Biochemist: The target is a DUF1579 domain-containing protein from an Actinomycetes bacterium.

Target sequence: MSALYAEPFTAELDPARQFDFWLGDWDCSWSDGNGTEGSATNTVYLDLDGQVIVESFDARPASDYQGMSFSMYDQALARWRQTWVDSTGRYLDFAGGYANGVMDLRHLGELDGAPAEFRALWHSIEHDRLDWAWQRSLDGGETWATLWAMQYIRVL

Starting minibinder: QAAAASSEEALAALKRRFKELAAEQGVSSDEYIPALIKLDIFLRAIMDDDGGGDGFFDMSEDELMEFMEEFLEQFLDDYDDN

Predicted starting complex, target first:
């Protein structure tokens, strides 16, 4: 019976399991409303003796963009950490946490030479689908503009 | 096969110019990389269409820069309200 093949979210029992919803293979898609559709695969798995979640994001052949991340729960600081590297040469560090069914990882960046806060947001999470957004705040996290949003559909 | 290699080289050059344009306007990679991905998808789609892209690749450097400036601006405006 496939109804029980994946664990429900276990965030309340073990904070290090808060990102387990993301494990697996995903078809990702997004639309700009102009008829240009984006697609990618995202492969997310445990490595390093179960301590690290590895992500391999691949937008080929629609785009040559690729990226990888490593995520882990920092028990001493009670928060999640992620590093992201991509084919455009970016190396980003994130920190954040899981609350109310949302994973919110933040990166302090820049806009026009001034500090700006960015976040990757996993939300509307279900076993076989979730929404993801890349967002920017110019006011210390009080309001957020979405720069990129995609839908994840689990590959079964 | 030489045509396919030339197309990839042209795509890489355009994307390199887009990154330079964004940097000149103070747009960080945190913002322009999603726009770059969308641009890459757009360009590859018109290159796959036998009738698409002919006028695009005939554009002067000034016309290409205007196109890329408008593309970046539209991308950021489309997402600022969400």
């Amino acid at each position: 019976m496939s109804a029980l093949y994946a664990e429900p979210f276990t965030a309340e029992l073990d904070p290090a399991r808060q990102f387990d919803f993301w494990l697996g293979d995903w078809d990702c898609s997004w639309s700009d409303g102009n008829g240009t559709e984006g697609s990618a695969t995202n492969t997310v798995y445990l490595d390093l003796d179960g301590q690290v979640i590895v992500e391999s994001f691949d937008a080929r052949p629609a785009s040559d963009y690729q990226g990888m991340s490593f995520s882990m729960y920092d028990q001493a600081l009670a928060r999640w950490r992620q590093t992201w590297v991509d084919s455009t040469g970016r190396y980003l560090d994130f920190a954040g946490g899981y609350a109310n069914g949302v994973m919110d990882l933040r990166h302090l960046g820049e806009l026009d030479g001034a500090p700006a806060e960015f976040r990757a947001l996993w939300h509307s999470i279900e076993h076989d689908r979730l929404d993801w957004a890349w967002q920017r705040s110019l006011d210390g996290g009080e309001t957020w503009a979405t720069l990129w949003a995609m839908q994840y559909i689990r590959v079964l | 096969q030489a045509a396919a290699a030339s197309s990839e080289e042209a795509l890489a050059a355009l994307k390199r110019r887009f990154k330079e344009l964004a940097a000149e306007q103070g747009v960080s990679s945190d913002e322009y990389i999603p726009a770059l991905i969308k641009l890459d998808i757009f360009l590859r789609a018109i290159m796959d269409d036998d009738g698409g892209g002919d006028g695009f690749f005939d554009m002067s450097e000034d016309e290409l820069m205007e196109f890329m400036e408008e593309f970046l601006e539209q991308f950021l405006d489309d997402y600022d309200d969400n």

Structural biologist: Every structure and effect here is computed, by comparing predicted interfaces, and none is measured.

Biochemist: Does glutamine in place of the binder's Glu31 sacrifice predicted binding strength?

Structural biologist: No, predicted strength improves. On helix 2, the glutamate forms a salt bridge with target Arg136 amid Leu111, Phe118 and Leu147. Glutamine hydrogen-bonds to that arginine and keeps the first two neighbours. A neutral amide probably suits these greasy surroundings better than a charge. This mutant becomes the parent sequence.

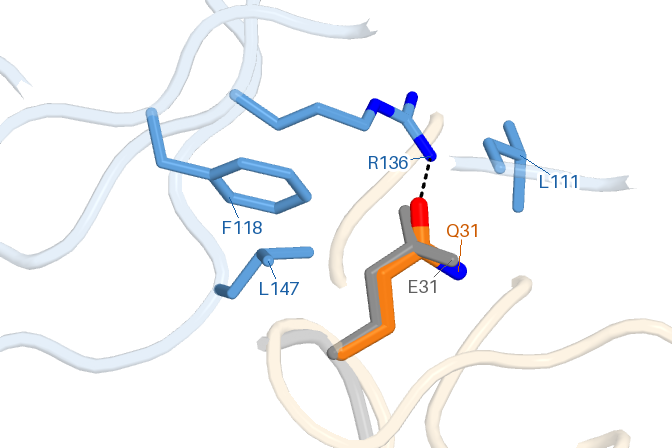
Glutamine in place of Glu31, with the old side chain gray, the new one orange, and target Leu111, Phe118, Arg136 and Leu147 blue. Here and below, any dashes link polar atoms that lie close in one sampled model; some don't hold up in repeat predictions, and the text doesn't count them.

Biochemist: Are valine in place of Ile37 and phenylalanine in place of Lys38 a gain or a loss for modelled binding?

Structural biologist: Seemingly a gain, and both are carried forward. Valine keeps isoleucine's contacts with target Tyr65 and Trp148. Phenylalanine gives up lysine's salt bridge to target Asp32 but reaches Trp30 and Trp148. Aromatic packing may outweigh an exposed ion pair, though neither edit appears alone.

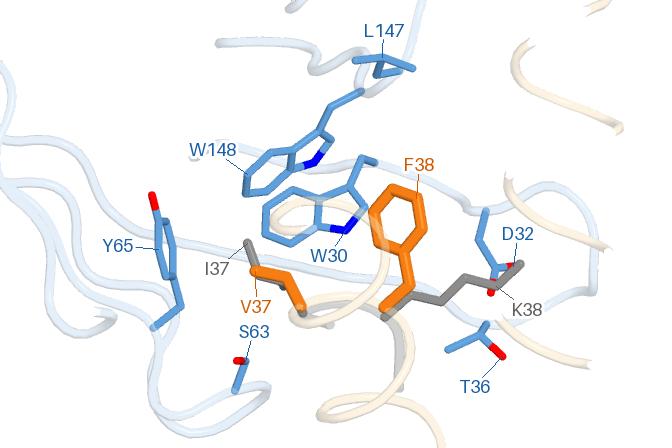
Valine in place of Ile37 and phenylalanine in place of Lys38, with target Trp30, Asp32, Tyr65 and Trp148.

Biochemist: Take glutamine in place of Lys15, leucine in place of Ile41, isoleucine in place of Phe42 and tryptophan in place of Tyr79. Tighter or looser than the parent sequence?

Structural biologist: Far looser, by prediction, with no reliable placement on the target. In the parent sequence, Lys15 pairs with target Asp64, Ile41 sits against Trp30, Phe42 grazes Thr36, and Tyr79 meets Leu147. Without new contacts to inspect, I cannot single out a cause.

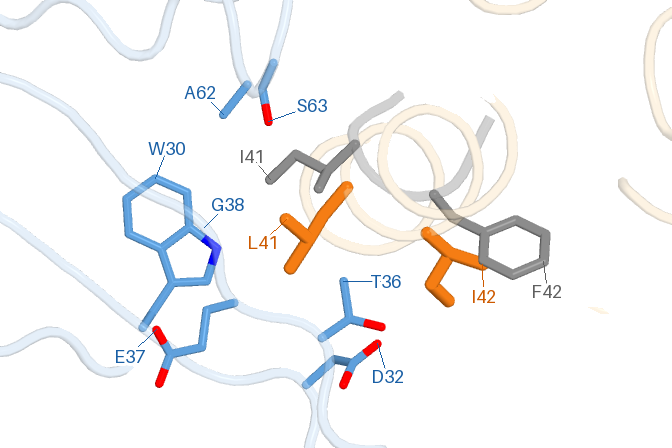
Leucine in place of Ile41 and isoleucine in place of Phe42, with target Trp30, Thr36, Ala62 and Ser63.

Biochemist: Does the mutant with arginine in place of Lys15 and methionine in place of Phe38 lose affinity?

Structural biologist: Yes, predicted affinity is lost. Arginine preserves the salt bridge from helix 1 to target Asp64. Methionine reaches target Thr36 but misses Trp148, and binder Ile41 leaves target Trp30. A flat ring may fit the two tryptophans better, although the arginine could contribute too.

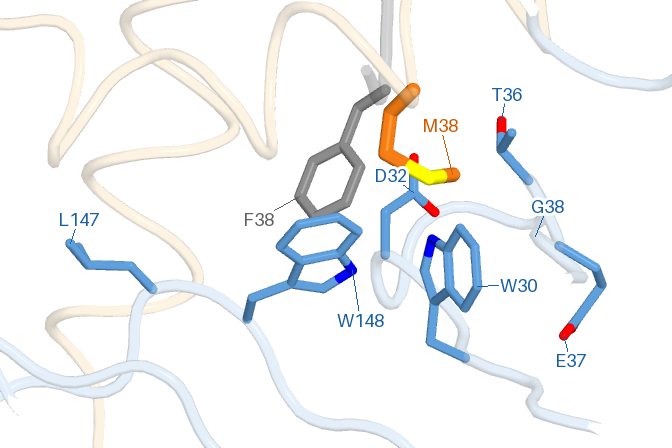
Methionine in place of Phe38, with target Trp30, Asp32, Thr36 and Trp148.

Biochemist: Would tryptophan in place of Gly26 and tyrosine in place of Arg44 hurt the binder's grip?

Structural biologist: Yes, binding is predicted to weaken greatly, and the docking becomes uncertain. Gly26 lies in a loop skimming target Leu111 and Asp112, while Arg44 pairs with target Asp64. A bulky ring might distort that loop, and tyrosine cannot form the salt bridge; either could matter.

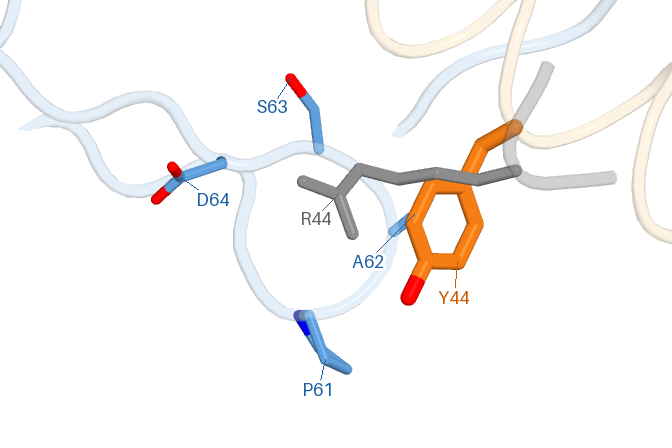
Tyrosine in place of Arg44, with target Pro61, Ala62, Ser63 and Asp64.

Biochemist: Do methionine in place of Ile41, arginine in place of Phe42 and valine in place of Tyr79 sacrifice strength?

Structural biologist: No, computed strength improves, and all three join the parent sequence. Flexible methionine keeps target Trp30 and Thr36, trading Ala62 and Ser63 for Glu37 and Gly38. Arginine replaces a marginal contact with a salt bridge to target Asp32. Valine, on helix 3, retains only target Leu147. The gain belongs to the set.

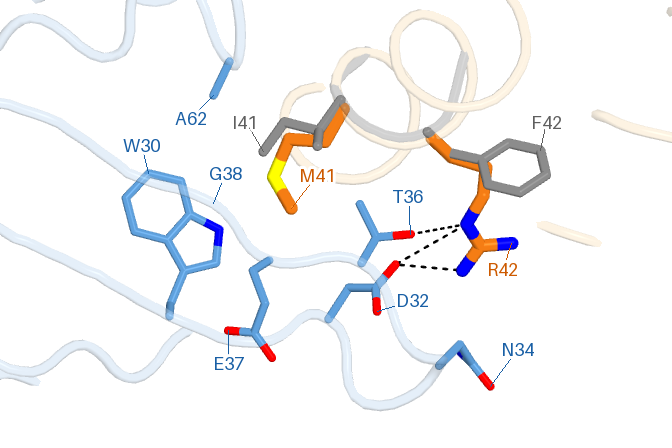
Methionine in place of Ile41 and arginine in place of Phe42, with target Trp30, Asp32, Thr36, Glu37 and Gly38.

Biochemist: Is isoleucine in place of Leu36 a gain or a loss?

Structural biologist: A predicted loss. Leucine only brushes target Thr88, and isoleucine makes no lasting contact. That hardly explains the result; perhaps branching near the backbone unsettles helix 2.

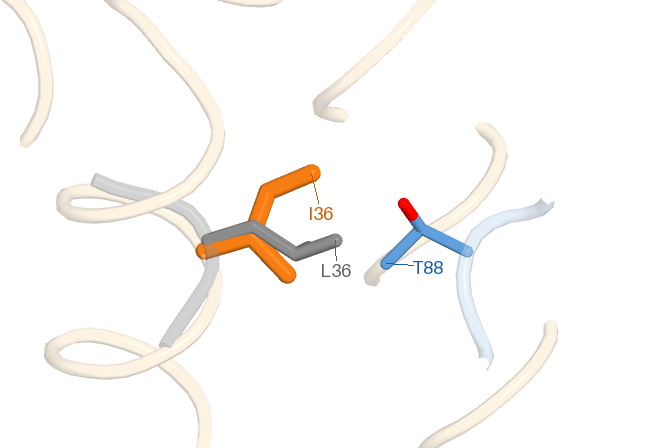
Isoleucine in place of Leu36, with target Thr88.

Biochemist: What about histidine in place of Gly26, isoleucine in place of both Ser29 and Asp30, and tyrosine in place of Asn82: tighter or looser?

Structural biologist: Much looser in the model. Ser29 loses its backbone hydrogen bond to target Arg90, and Asp30 its bonds to His107 and Trp134; the isoleucines make only glancing contact. Histidine stays marginal, while tyrosine gains target Thr146. The start of helix 2 probably needs its polar network, though four edits share the blame.

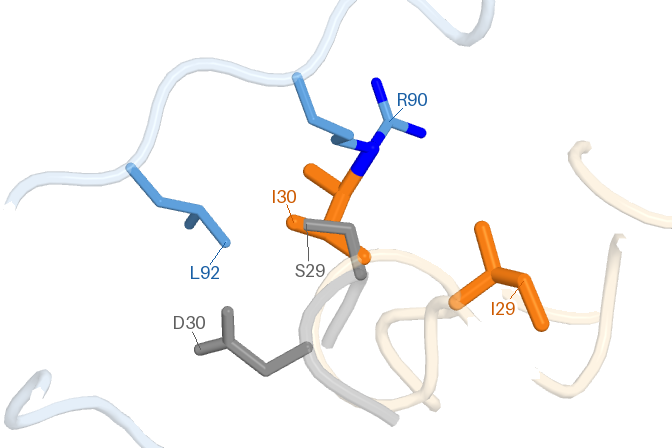
Isoleucine in place of Asp30 and Ser29, with target Arg90 and Leu92 and the old binder laid onto the new pose.

Biochemist: With glutamate in place of Ser7, alanine in place of Met68, and glutamine in place of both Asp40 and Asn82, is affinity lost?

Structural biologist: No, it gains predicted affinity, and all four are kept. Asp40 sits near a like charge, target Asp64, whereas glutamine hydrogen-bonds to both Asp64 and Ser63. Gln82, at the binder's tail, bonds to the backbone of target Thr146. Binder Arg44 swaps its salt bridge for a bond to the backbone of target Pro61. Positions 7 and 68 make no consistent contact. Relieved repulsion is plausible, but not isolated.

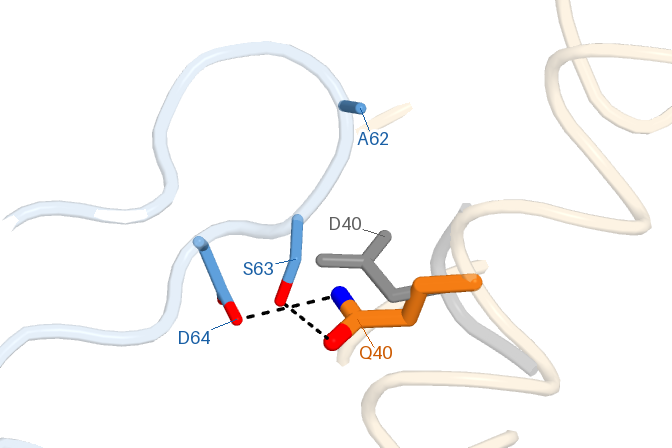
Glutamine in place of Asp40, with target Ala62, Ser63 and Asp64.

Biochemist: Would lysine in place of Gly26, histidine in place of Met41 and aspartate in place of Gln82 hurt the grip?

Structural biologist: Yes, they would weaken modelled binding. Backbone hydrogen bonds disappear between position 26 and target Asp112, and between position 82 and target Thr146. Histidine keeps target Trp30 and adds a bond to Ser39's backbone, so the losses at the two loop positions seem likelier causes.

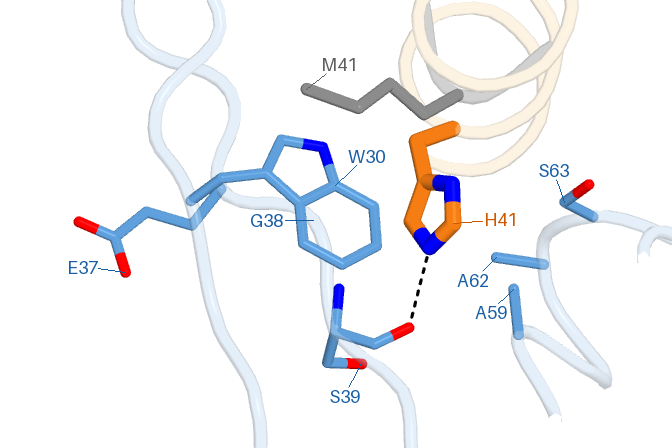
Histidine in place of Met41, with target Trp30, Gly38, Ser39, Ala62 and Ser63.

Biochemist: Does isoleucine in place of Tyr32 sacrifice strength?

Structural biologist: Yes, a great deal of predicted strength. Neither side chain touches the target consistently, yet binder Ser29 loses its bond to target Arg90, and binder Gln40 its bond to Ser63. I infer that the tyrosine supports the binder's fold and positions helix 2.

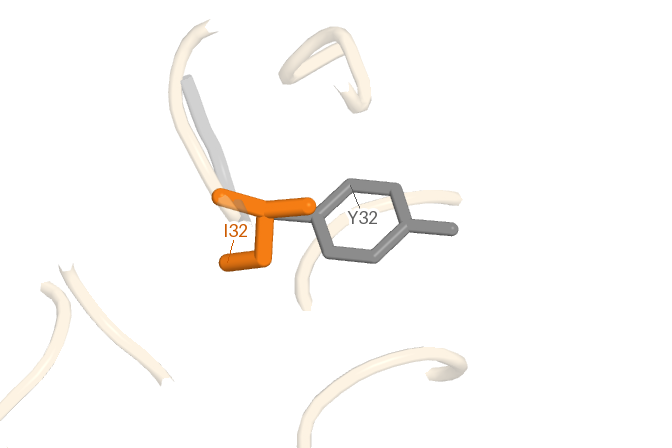
Isoleucine in place of Tyr32, with no target residue near enough to draw.

Biochemist: Is serine in place of Gln1 a gain or a loss?

Structural biologist: A wash, by prediction. Neither residue engages the target from this end of the chain, and the parent sequence stands.

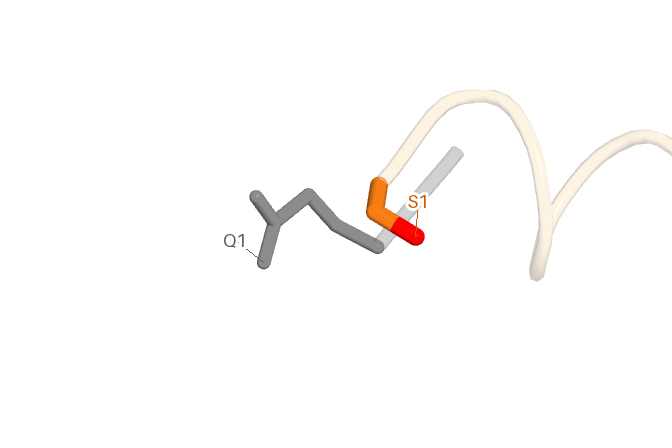
Serine in place of Gln1, with no target residue near enough to draw.

Biochemist: With alanine in place of Ile33 and phenylalanine in place of Arg44, is the mutant tighter or looser?

Structural biologist: Far looser, as computed. Isoleucine spans target Tyr65, Thr88 and Arg90, while alanine reaches only Arg90. Phenylalanine still meets target Ala62 but cannot donate arginine's hydrogen bond to Pro61. Lost packing and lost bonding may both count.

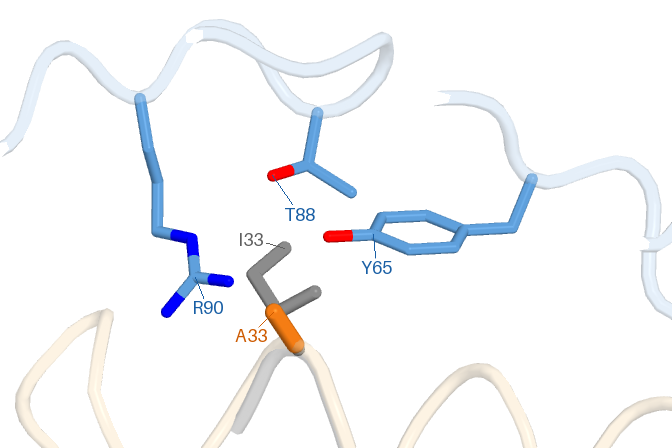
Alanine in place of Ile33, with target Tyr65, Thr88 and Arg90.

Biochemist: Do those same two edits, plus glutamate in place of Asp48, lose affinity?

Structural biologist: Yes, predicted affinity falls below the parent sequence's, though less steeply. Alanine again reaches only target Arg90, and phenylalanine now touches Pro61 as well as Ala62. Position 48 has no stable contact either way, so the milder loss is largely unexplained.

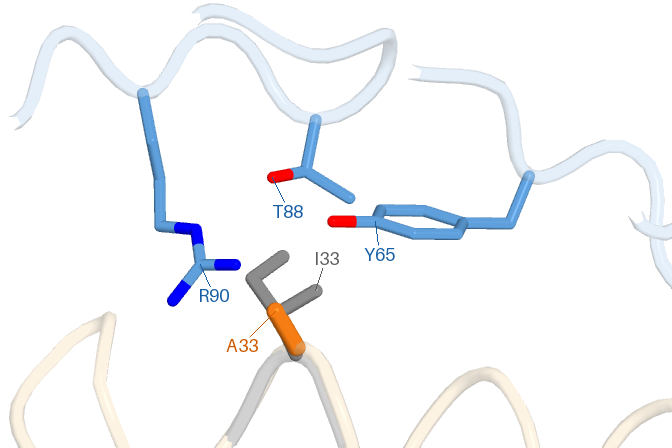
Alanine in place of Ile33 in this triple mutant, with target Tyr65, Thr88 and Arg90.

Biochemist: Would tyrosine in place of Gln31, with phenylalanine in place of Arg44, hurt the grip?

Structural biologist: Yes, binding is expected to weaken. Tyrosine keeps the bond to target Arg136 and adds Leu111. But the bond to target Pro61 goes again, and binder Gln40 rearranges its hydrogen bonds. Every mutant with an aromatic residue at 44 fares worse, which is suggestive, although each carries other edits.

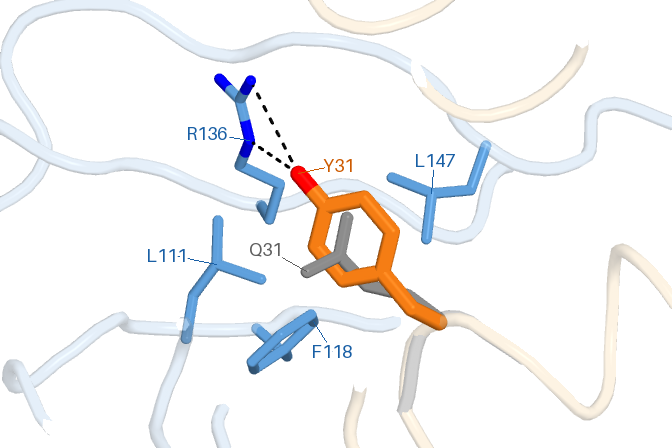
Tyrosine in place of Gln31, with target Leu111, Phe118, Arg136 and Leu147.

Biochemist: Do lysine in place of Ser29, arginine in place of Ile33 and tryptophan in place of Phe38 sacrifice strength?

Structural biologist: Yes, the predicted loss is large, and no trustworthy complex emerges. Ser29 and Ile33 both adjoin target Arg90, so positive charges there could be repelled. Tryptophan might also crowd the space phenylalanine fills beside target Trp30 and Trp148. Both ideas are conjecture.

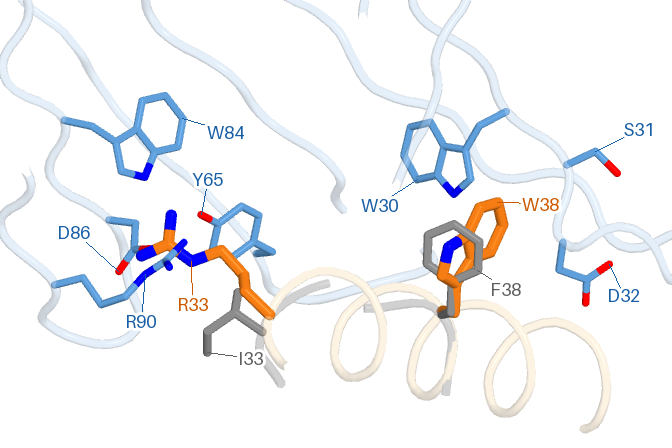
Tryptophan in place of Phe38 and arginine in place of Ile33, laid onto the parent sequence's pose, with target Trp30, Asp32, Tyr65 and Arg90.

Biochemist: Consider arginine in place of Lys15, aspartate in place of Gly26, lysine in place of Arg42 and asparagine in place of Gln82. Gain or loss?

Structural biologist: Seemingly a loss in computed binding. Arg15 keeps the salt bridge to target Asp64, and position 42 is marginal before and after. Asp26 exchanges a backbone bond to target Asp112 for a nearby like charge, and the shorter Asn82 lets go of target Ala145 and Thr146. Those two look most suspect.

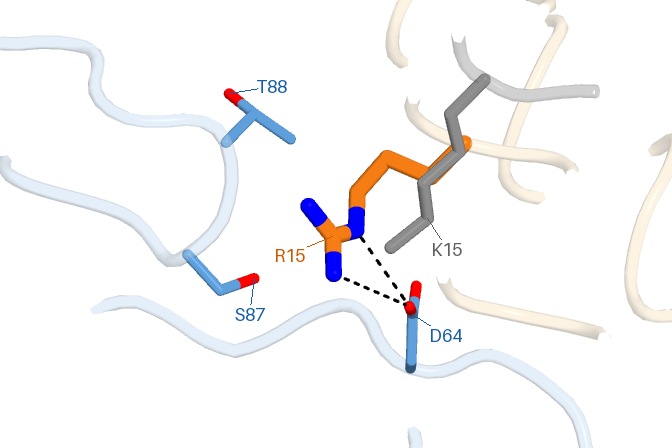
Arginine in place of Lys15, with target Asp64, Ser87 and Thr88.

Biochemist: With glutamine in place of both Lys15 and Asp30, and histidine in place of Met41, is the mutant tighter or looser?

Structural biologist: Neither; predicted affinity roughly matches, so the parent sequence stays. Gln15 hydrogen-bonds to target Asp64 instead of forming a salt bridge. Gln30 preserves the bonds to target His107 and Trp134, and His41 again meets Trp30 and Ser39. These charges appear dispensable when hydrogen bonding survives, unless the edits offset one another.

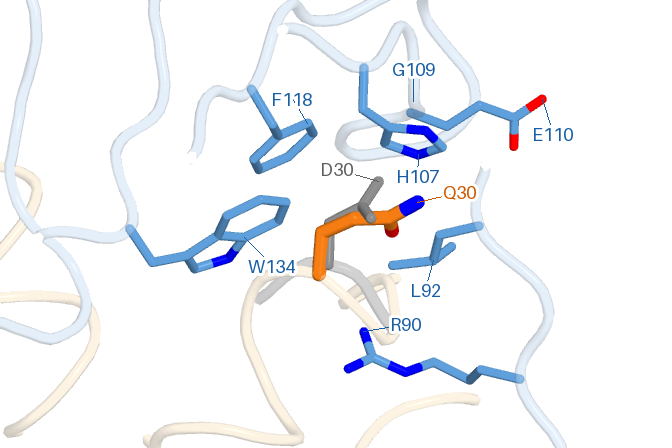
Glutamine in place of Asp30, with target His107, Phe118 and Trp134.

Biochemist: Which design is best overall?

Structural biologist: The parent sequence that arrives with Glu7, Gln40, Ala68 and Gln82. It also carries Gln31, Val37, Phe38, Met41, Arg42 and Val79, and its confidently modelled interface is predicted to be far better than the starting one.

Final sequence: QAAAASEEEALAALKRRFKELAAEQGVSSDQYIPALVFLQMRLRAIMDDDGGGDGFFDMSEDELMEFAEEFLEQFLDDVDDQ

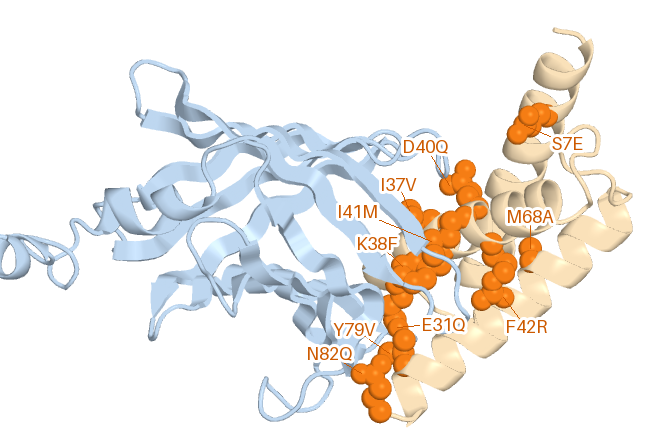
The final complex, with the target pale blue, the binder pale orange and side chains that differ from the start as orange spheres.

Biochemist: What does this target want from a binder?

Structural biologist: The predictions favor a hydrophobic stripe along helix 2: Ile33, Pro34, Val37, an aromatic Phe38 and Met41, covering target Tyr65, Trp148 and Trp30. Phe75 and Val79 add nonpolar contact with target Leu147.

Around that, they favor a small Ser29 beside target Arg90, and hydrogen-bonding side chains at 30 for His107, 31 for Arg136, 15 and 40 for Asp64, 44 for Pro61 and 82 for Thr146. Neutral glutamine often serves.

They also favor keeping Gly26, Tyr32 and Leu36, which probably shape the binder. On the weaker evidence of combined edits, they disfavor like charges near target Asp64, Asp112 or Arg90, isoleucine at 29 and 30, alanine at 33, and aromatic rings at 44.